The target is an alpha/beta hydrolase from Bacillota.

Target sequence: MIVVCPTYNNESQEDSSDYSLAIQLTDNYHNELVNDLIPAVEGTYSTYAQDTTQEGLRASRDHRAFCGFSMGSVATWRTFQYCLDYFRYFMPSSGSLSFDGEDMASIVRDSGHEWNDFFIFAASGTDDFAYSSFKNQIEAMADVNDGTFRYADNEREGNLYFLEEENGTHSGEYAMQYFYNGLCWIWK

Starting minibinder sequence: GRRRRTREEDERRWRRLVPQLIPLLRRLVRRRGERAEDGRSPLVIVDLQEFGAPLPRRVEVFRLHAH

Predicted structure:
């Protein structure tokens, strides 16, 4: 397993303290992720990509996951939005993007991917300040009645799951446990 | 403006989080029986960035094997 921990909120103080800019950074990161980070890492280490062309990276998508906490969770949803051709697995934790389930479903339909081409293992603690908003997004997605999202705890039966950690707070330490749980479930 | 102490605090925060992540993911690799001799590894991106908690400019890469 190759684990990559990138940062991109560090050019100025406003990158992490101005919410509008922080959100814009997560909306734009997919360009660096696909065009720079992934080719550099997968060109250096032995992964499932046969080469670092777009074709090689798309062909190996089954072996690529994006996990994110807080603002990194928003980036996880943006990676789902823009990079479904490059990632199969997504683990957002404690950061929401949209409360419109139809908008989220249209991402999948527009991509040409089917329900069994991805899995979202979502997680949040019940004492996390972001919990209510995060839960609202997951419920809105699960309520879309066209077969795009199928709620299940395994990828044979569905593609969307929400782990609620009783008394869990907003911290990277909790999110790391969630990422471990999600990876165990997805790559059984 | 940022204080010089603030950059050192950001670096220390990062060093606390990453050492907790790696042992967990190494346990996962052991459960799956993944070995270096398999020749190919899946890729996992982990984004731990929070609003109001800047991190140093960094891309850290870890190769995790069962042994």
């Amino acid at each position: 397993m190759i684990v990559v921990c990138p940062t991109y909120n560090n050019e100025s103080q406003e990158d992490s303290s101005d919410y509008s800019l922080a959100i814009q950074l997560t909306d734009n990161y997919h360009n660096e992720l696909v065009n720079d980070l992934i080719p550099a890492v997968e060109g250096t280490y032995s992964t499932y990509a046969q080469d670092t062309t777009q074709e090689g990276l798309r062909a190996s998508r089954d072996h690529r996951a994006f996990c994110g906490f807080s603002m990194g969770s928003v980036a996880t949803w943006r990676t789902f939005q823009y990079c479904l051709d490059y990632f199969r697995y997504f683990m957002p934790s404690s950061g929401s993007l949209s409360f419109d389930g139809e908008d989220m479903a249209s991402i999948v339909r527009d991509s040409g991917h089917e329900w069994n081409d991805f899995f979202i293992f979502a997680a949040s603690g019940t004492d996390d300040f972001a919990y209510s908003s995060f839960k609202n997004q997951i419920e809105a997605m699960a309520d879309v009645n066209d077969g795009t999202f199928r709620y299940a705890d395994n990828e044979r039966e569905g593609n969307l799951y929400f782990l609620e950690e009783e008394n869990g707070t907003h911290s990277g330490e909790y999110a790391m446990q969630y990422f471990y749980n999600g990876l165990c479930w997805i790559w059984k | 403006g940022r204080r010089r102490r603030t950059r050192e605090e950001d670096e220390r925060r990062w060093r606390r989080l990453v050492p907790q992540l790696i042992p967990l993911l190494r346990r996962l690799v052991r459960r799956r029986g993944e070995r270096a001799e398999d020749g190919r590894s899946p890729l996992v991106i982990v984004d731990l960035q929070e609003f109001g908690a800047p991190l140093p400019r960094r891309v850290e890469v870890f190769r995790l094997h069962a042994h």

All structures here are computer models, and every effect on binding is predicted from them rather than measured.

The first mutant combines S41A and A53S, both in binder loops. Ser41 rests against target Met1 and Ile2 and hydrogen-bonds to the Met1 backbone, while Ala53 only grazes target Asn9 and Ser16. The pair is predicted to be advantageous, and this design becomes the incumbent, the base for further changes. Ala41 gives up the Met1 hydrogen bond but keeps the packing and a backbone bond to target Ser46, suggesting that the hydroxyl is dispensable. Ser53 stays peripheral, and binder Arg57 gains a salt bridge with target Glu32. Neither change can be credited alone.

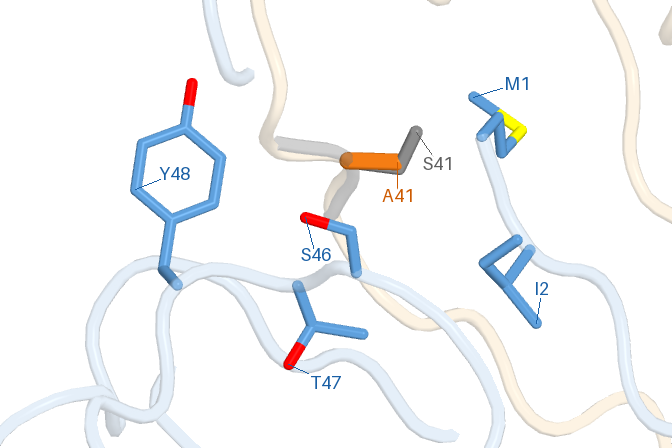
S41A, with the old side chain in gray, the new in orange, and target residues including Met1, Ile2 and Ser46 in blue. In every panel, a dashed line is a polar contact in that particular model; the text follows the consensus of the predictions, so the two can differ.

D47T alters the binder's first strand, where Asp47 hydrogen-bonds to target Tyr8, contacts Phe66 and Gly72, and pairs with the backbone of Cys67 and Phe69. The modelled interface deteriorates, so the incumbent stands. Thr47 keeps the pairing but no longer reaches Tyr8, and binder Ile45 loses contact with target Val4. Threonine branches at its beta carbon, which may fit poorly so close to the target's backbone.

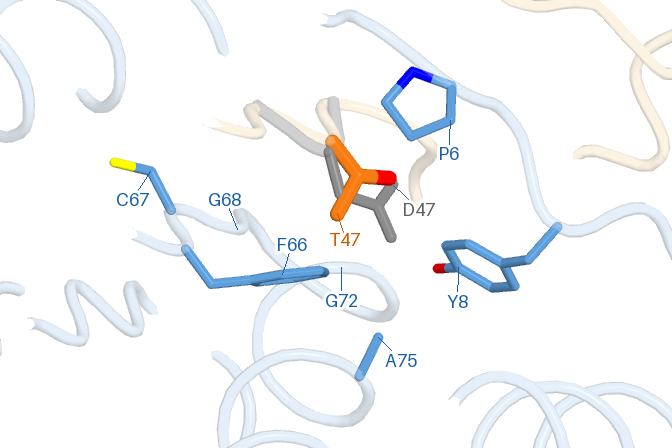
D47T among target Tyr8, Phe66, Cys67 and Gly72.

The next mutant carries L24V, A41I and L48H. In the binder's helix, Leu24 lies against target Met176, Gln177 and Tyr180. In its loops, Ala41 meets target Met1 and Ile2, and Leu48 brushes target Phe69, Met176 and Phe179. The combination is predicted to be severely damaging and is dropped. The binder cannot be placed reliably on the target, so there are no new contacts to explain the result.

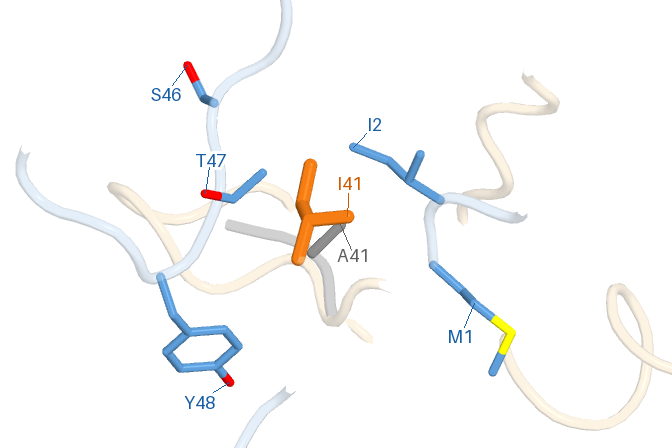
A41I beside target Met1, Ile2 and Ser46.

L28V, E50I and R58D come together. The binder's helical Leu28 touches target Tyr180, Leu183 and Cys184; in the loop between its strands, Glu50 touches target Phe69 and Ser70, and Arg58 bonds through its backbone to target Thr7. The modelled interface deteriorates, and none is kept. Val28 retains its partners and adds target Met1, but Ile50 loses Ser70 and Asp58 hardly reaches Thr7. The salt bridge from binder Arg57 also disappears, so a disturbed loop is a plausible cause.

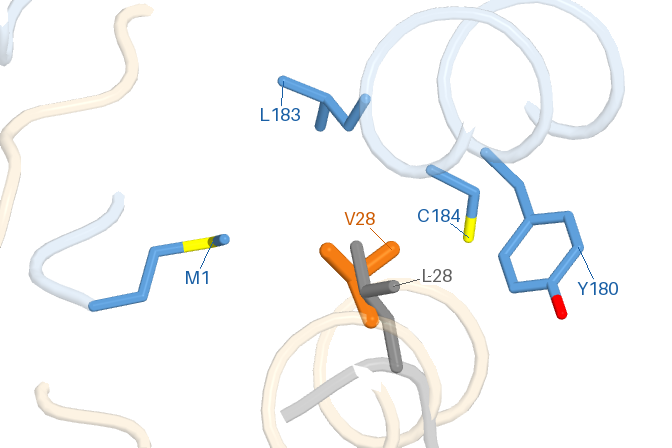
L28V with target Met1, Tyr180, Leu183 and Cys184.

D47N returns to the strand aspartate that bonds to target Tyr8 and sits against Phe66 and Gly72. This change is predicted to be advantageous and joins the incumbent. Asn47 preserves the backbone pairing, and binder Val18 picks up target Cys5. Like threonine, asparagine loses the Tyr8 bond, so that loss alone cannot explain the D47T result. The site may prefer aspartate's shape without its charge, which is costly to bury.

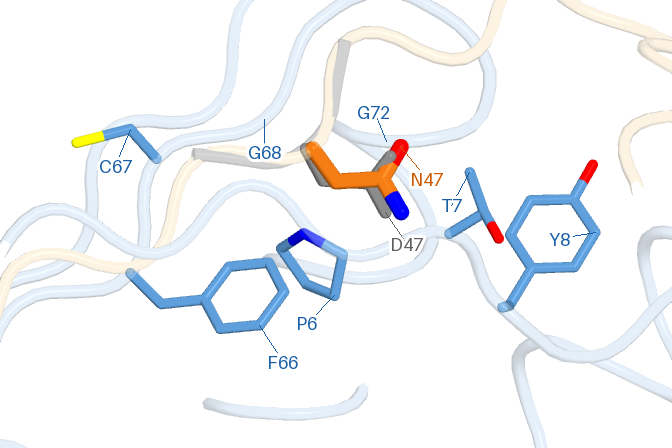
D47N near target Pro6, Tyr8, Phe66 and Gly72.

P42D replaces the proline just before the binder's first strand, which contacts target Met1, His63 and Trp187 and shares a backbone bond with Ile2. The modelled interface improves, and the change is carried forward. Asp42 keeps the Ile2 bond and the Trp187 contact, leaves Met1, and now hydrogen-bonds to His63. Giving that histidine a polar partner probably outweighs the lost packing.

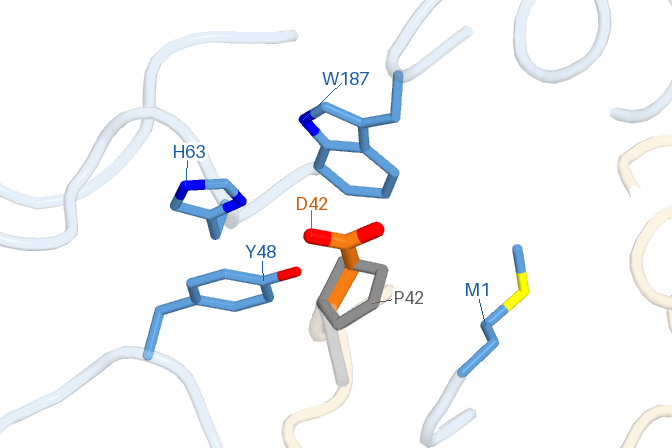
P42D with target Met1, Tyr48, His63 and Trp187.

Another mutant joins L25M, A41P and S53R. Binder Leu25, in the helix, touches target Val3; Ala41 meets target Met1, Ile2 and Ser46; and the Ser53 backbone now bonds to target Tyr8 and Asn9. The modelled interface deteriorates sharply, leaving the incumbent in place. Met25 adds target Tyr180 and Leu183, but Arg53 loses the loop's bonds at that position, and Pro41 moves to a different patch around target His63, Arg64 and Trp187. Proline restricts the backbone and lacks an amide hydrogen, so it may reroute this segment, though it is not tested alone.

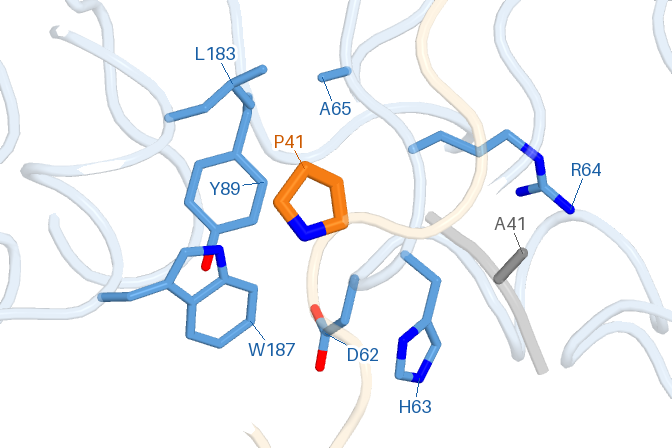
A41P, with the old binder laid onto the new pose, near target His63, Arg64, Ala65 and Trp187.

L55V shortens a loop residue that leans on target Thr7 and bonds through its backbone to Asn9. It is predicted to be damaging and is set aside. Val55 holds the Asn9 bond but loses Thr7, and binder Arg58 stops packing there too. Leucine's extra reach seems to help seat the loop.

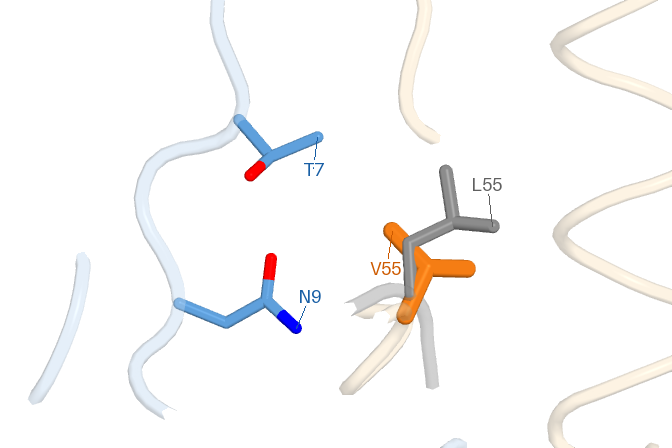
L55V beside target Thr7 and Asn9.

Q20I changes a helix glutamine that lies against target Met176. The modelled interface deteriorates greatly, so Gln20 stays. Ile20 still touches Met176, and the local contacts do not explain so large an effect. Binder Trp14 loses target Thr7 and binder Leu24 loses target Gln177, which could mean that the helix sits differently.

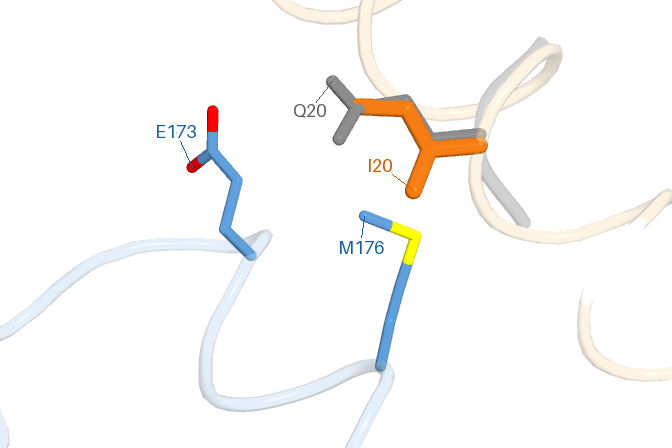
Q20I with target Glu173 and Met176.

L28F, L48R and E50L are tried as a group. Binder Leu28 nestles among target Met1, Tyr180, Leu183 and Cys184, Leu48 skims target Phe69 and Phe179, and Glu50 contacts target Phe69 and Ser70. The mutant is predicted to be strongly damaging and is discarded. Phe28 keeps Cys184 but otherwise shifts to target Trp187 and Lys188. Arg48 lies along target Cys5, Pro6 and Thr7, Leu50 finds no lasting partner, and binder Leu24 loses target Met176 and Gln177. The bulkier residues may displace both helix and loop, but their effects cannot be separated.

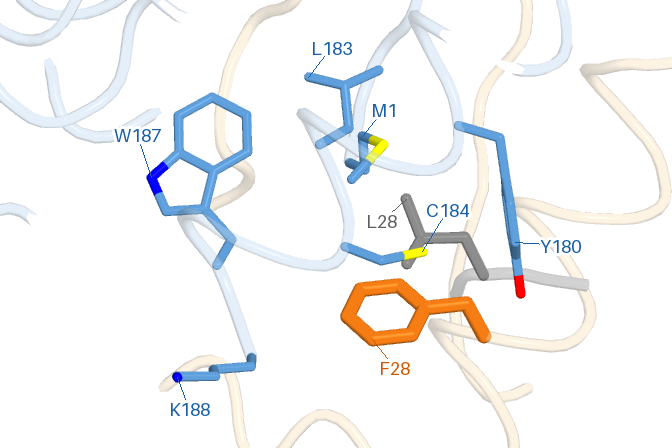
L28F among target Tyr180, Leu183, Cys184, Trp187 and Lys188.

R63E reverses a charge on the binder's second strand, where Arg63 rests on target Ile2 and Tyr45. The modelled interface deteriorates, and the incumbent is unchanged. Glu63 touches the same residues, while binder Leu17 loses target Met176. These contacts offer no clear reason.

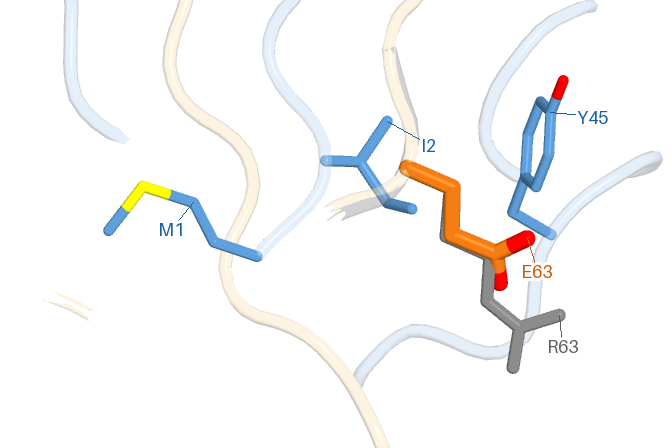
R63E next to target Met1, Ile2 and Tyr45.

R35M lies in the loop after the binder's helix, where Arg35 hydrogen-bonds to the backbone of target Lys188. It is predicted to be highly damaging and is not retained. Met35 makes no consistent contact, and the distant binder Leu55 loses its bond to target Asn9. Arginine may tether the target's C-terminal end in a way that methionine, with no side-chain hydrogen-bond donor, cannot.

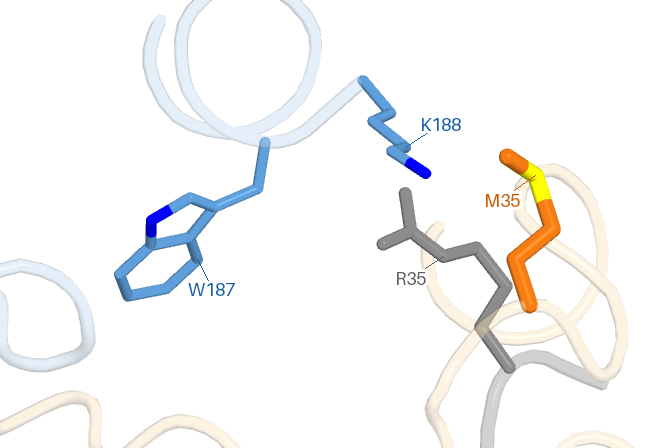
R35M near target Trp187 and Lys188.

The next mutant combines F51I, P54V and R63E. In the loop between the binder's strands, Phe51 contacts target Tyr19, Ser70, Met71, Gly95, Phe129 and His170, and Pro54 touches target Ser17; Arg63 still meets target Ile2 and Tyr45. The modelled interface improves, and all three changes enter the incumbent. Ile51 keeps only Tyr19, Ser70 and Met71, Val54 finds target Leu21 and Leu25, and Glu63 retains arginine's partners. Binder Arg5 also gains a backbone bond with target Ser17. Since R63E alone is unfavorable, the loop changes probably supply the benefit, perhaps through the new hydrophobic packing, although neither is isolated.

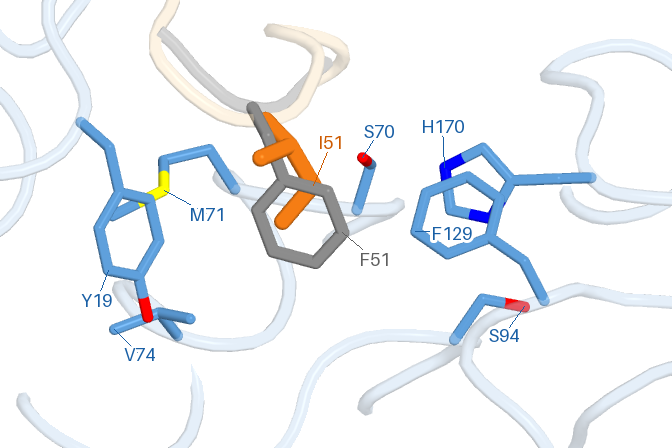
F51I with target Tyr19, Ser70, Met71, Phe129 and His170.

R7K, R31V and P56Y follow. Near opposite ends of the binder's helix, Arg7 hydrogen-bonds to target Asn10 and touches Ser12 and Asp15, while Arg31 hydrogen-bonds to target Tyr180. The backbone of loop residue Pro56 bonds to target Thr7. Together the changes are predicted to be very damaging, and the incumbent holds. Lys7 merely grazes target Gln13, Val31 has no stable partner, and Tyr56 trades the Thr7 bond for contact with target Asn10, Ser12 and Gln13. Losing hydrogen bonds at each site is a likely cause.

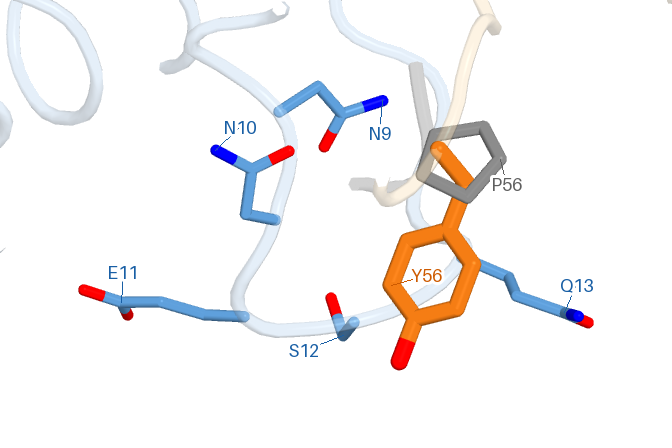
P56Y beside target Asn10, Ser12 and Gln13.

N47I is paired with E50M. Binder Asn47 now bonds to the backbone of target Pro6, besides touching Phe66 and Gly72 and pairing with Cys67 and Phe69. Binder Glu50 only brushes target Tyr8, Phe69, Ser70 and Met71. The modelled interface deteriorates markedly, and both changes are rejected. The binder shifts: Ile47 pairs with target Val4 instead and contacts Val3, Cys67 and Phe179, while Met50 meets target Tyr8, Thr26 and Met71. This echoes D47T in suggesting that beta branching suits position 47 poorly, though E50M may contribute.

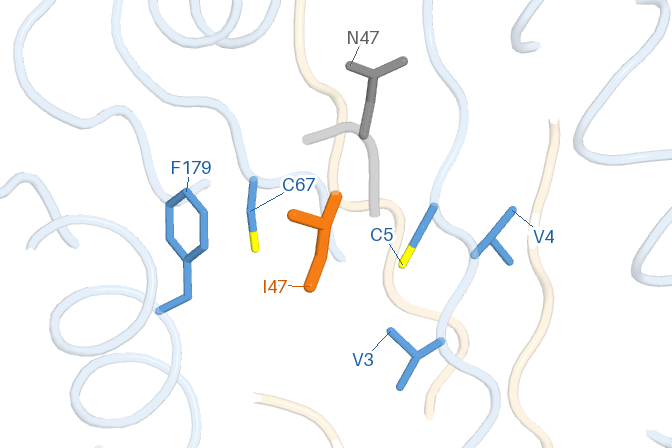
N47I, with the old binder laid onto the new pose, near target Val3, Val4, Cys67 and Phe179.

The best design overall carries S41A, P42D, D47N, F51I, A53S, P54V and R63E, and its modelled interface is greatly improved over the start.

Final sequence: GRRRRTREEDERRWRRLVPQLIPLLRRLVRRRGERAEDGRADLVIVNLQEIGSVLPRRVEVFELHAH

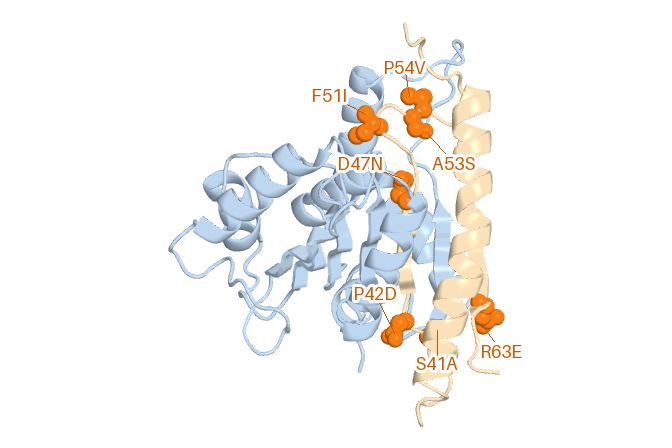
The final complex, with the target in pale blue, the binder in pale orange, and side chains that differ from the start as orange spheres.

The predictions favor a binder that pairs its strands with the target's. Binder residues 42 to 47 bond to the backbones of target Ile2 and Val4 on one side and the stretch from His63 to Phe69 on the other, with binder Leu43, Val44, Ile45 and Val46 supplying hydrophobic packing. Binder Glu60, Phe62 and Leu64 pair with target Cys5, Val3 and Met1. The helix lays leucines 17, 21, 24, 25 and 28 across a surface that includes target Met176, Tyr180 and Leu183.

Within that frame, the models favor a small residue at binder position 41, aspartate at 42 to meet target His63, neutral asparagine at 47, glutamine at 20 and leucine at 55. Arginine is preferred to methionine at 35, although its contact does not persist in the final model. Aliphatic residues at 51 and 54 and arginines at 7 and 31 are supported only by combined changes. The predictions argue against beta branching at 47 and, less certainly, against proline or isoleucine at 41 and bulkier residues at 28 and 48. New side-chain contacts are not expected to help much if the backbone pairing is disturbed to make them.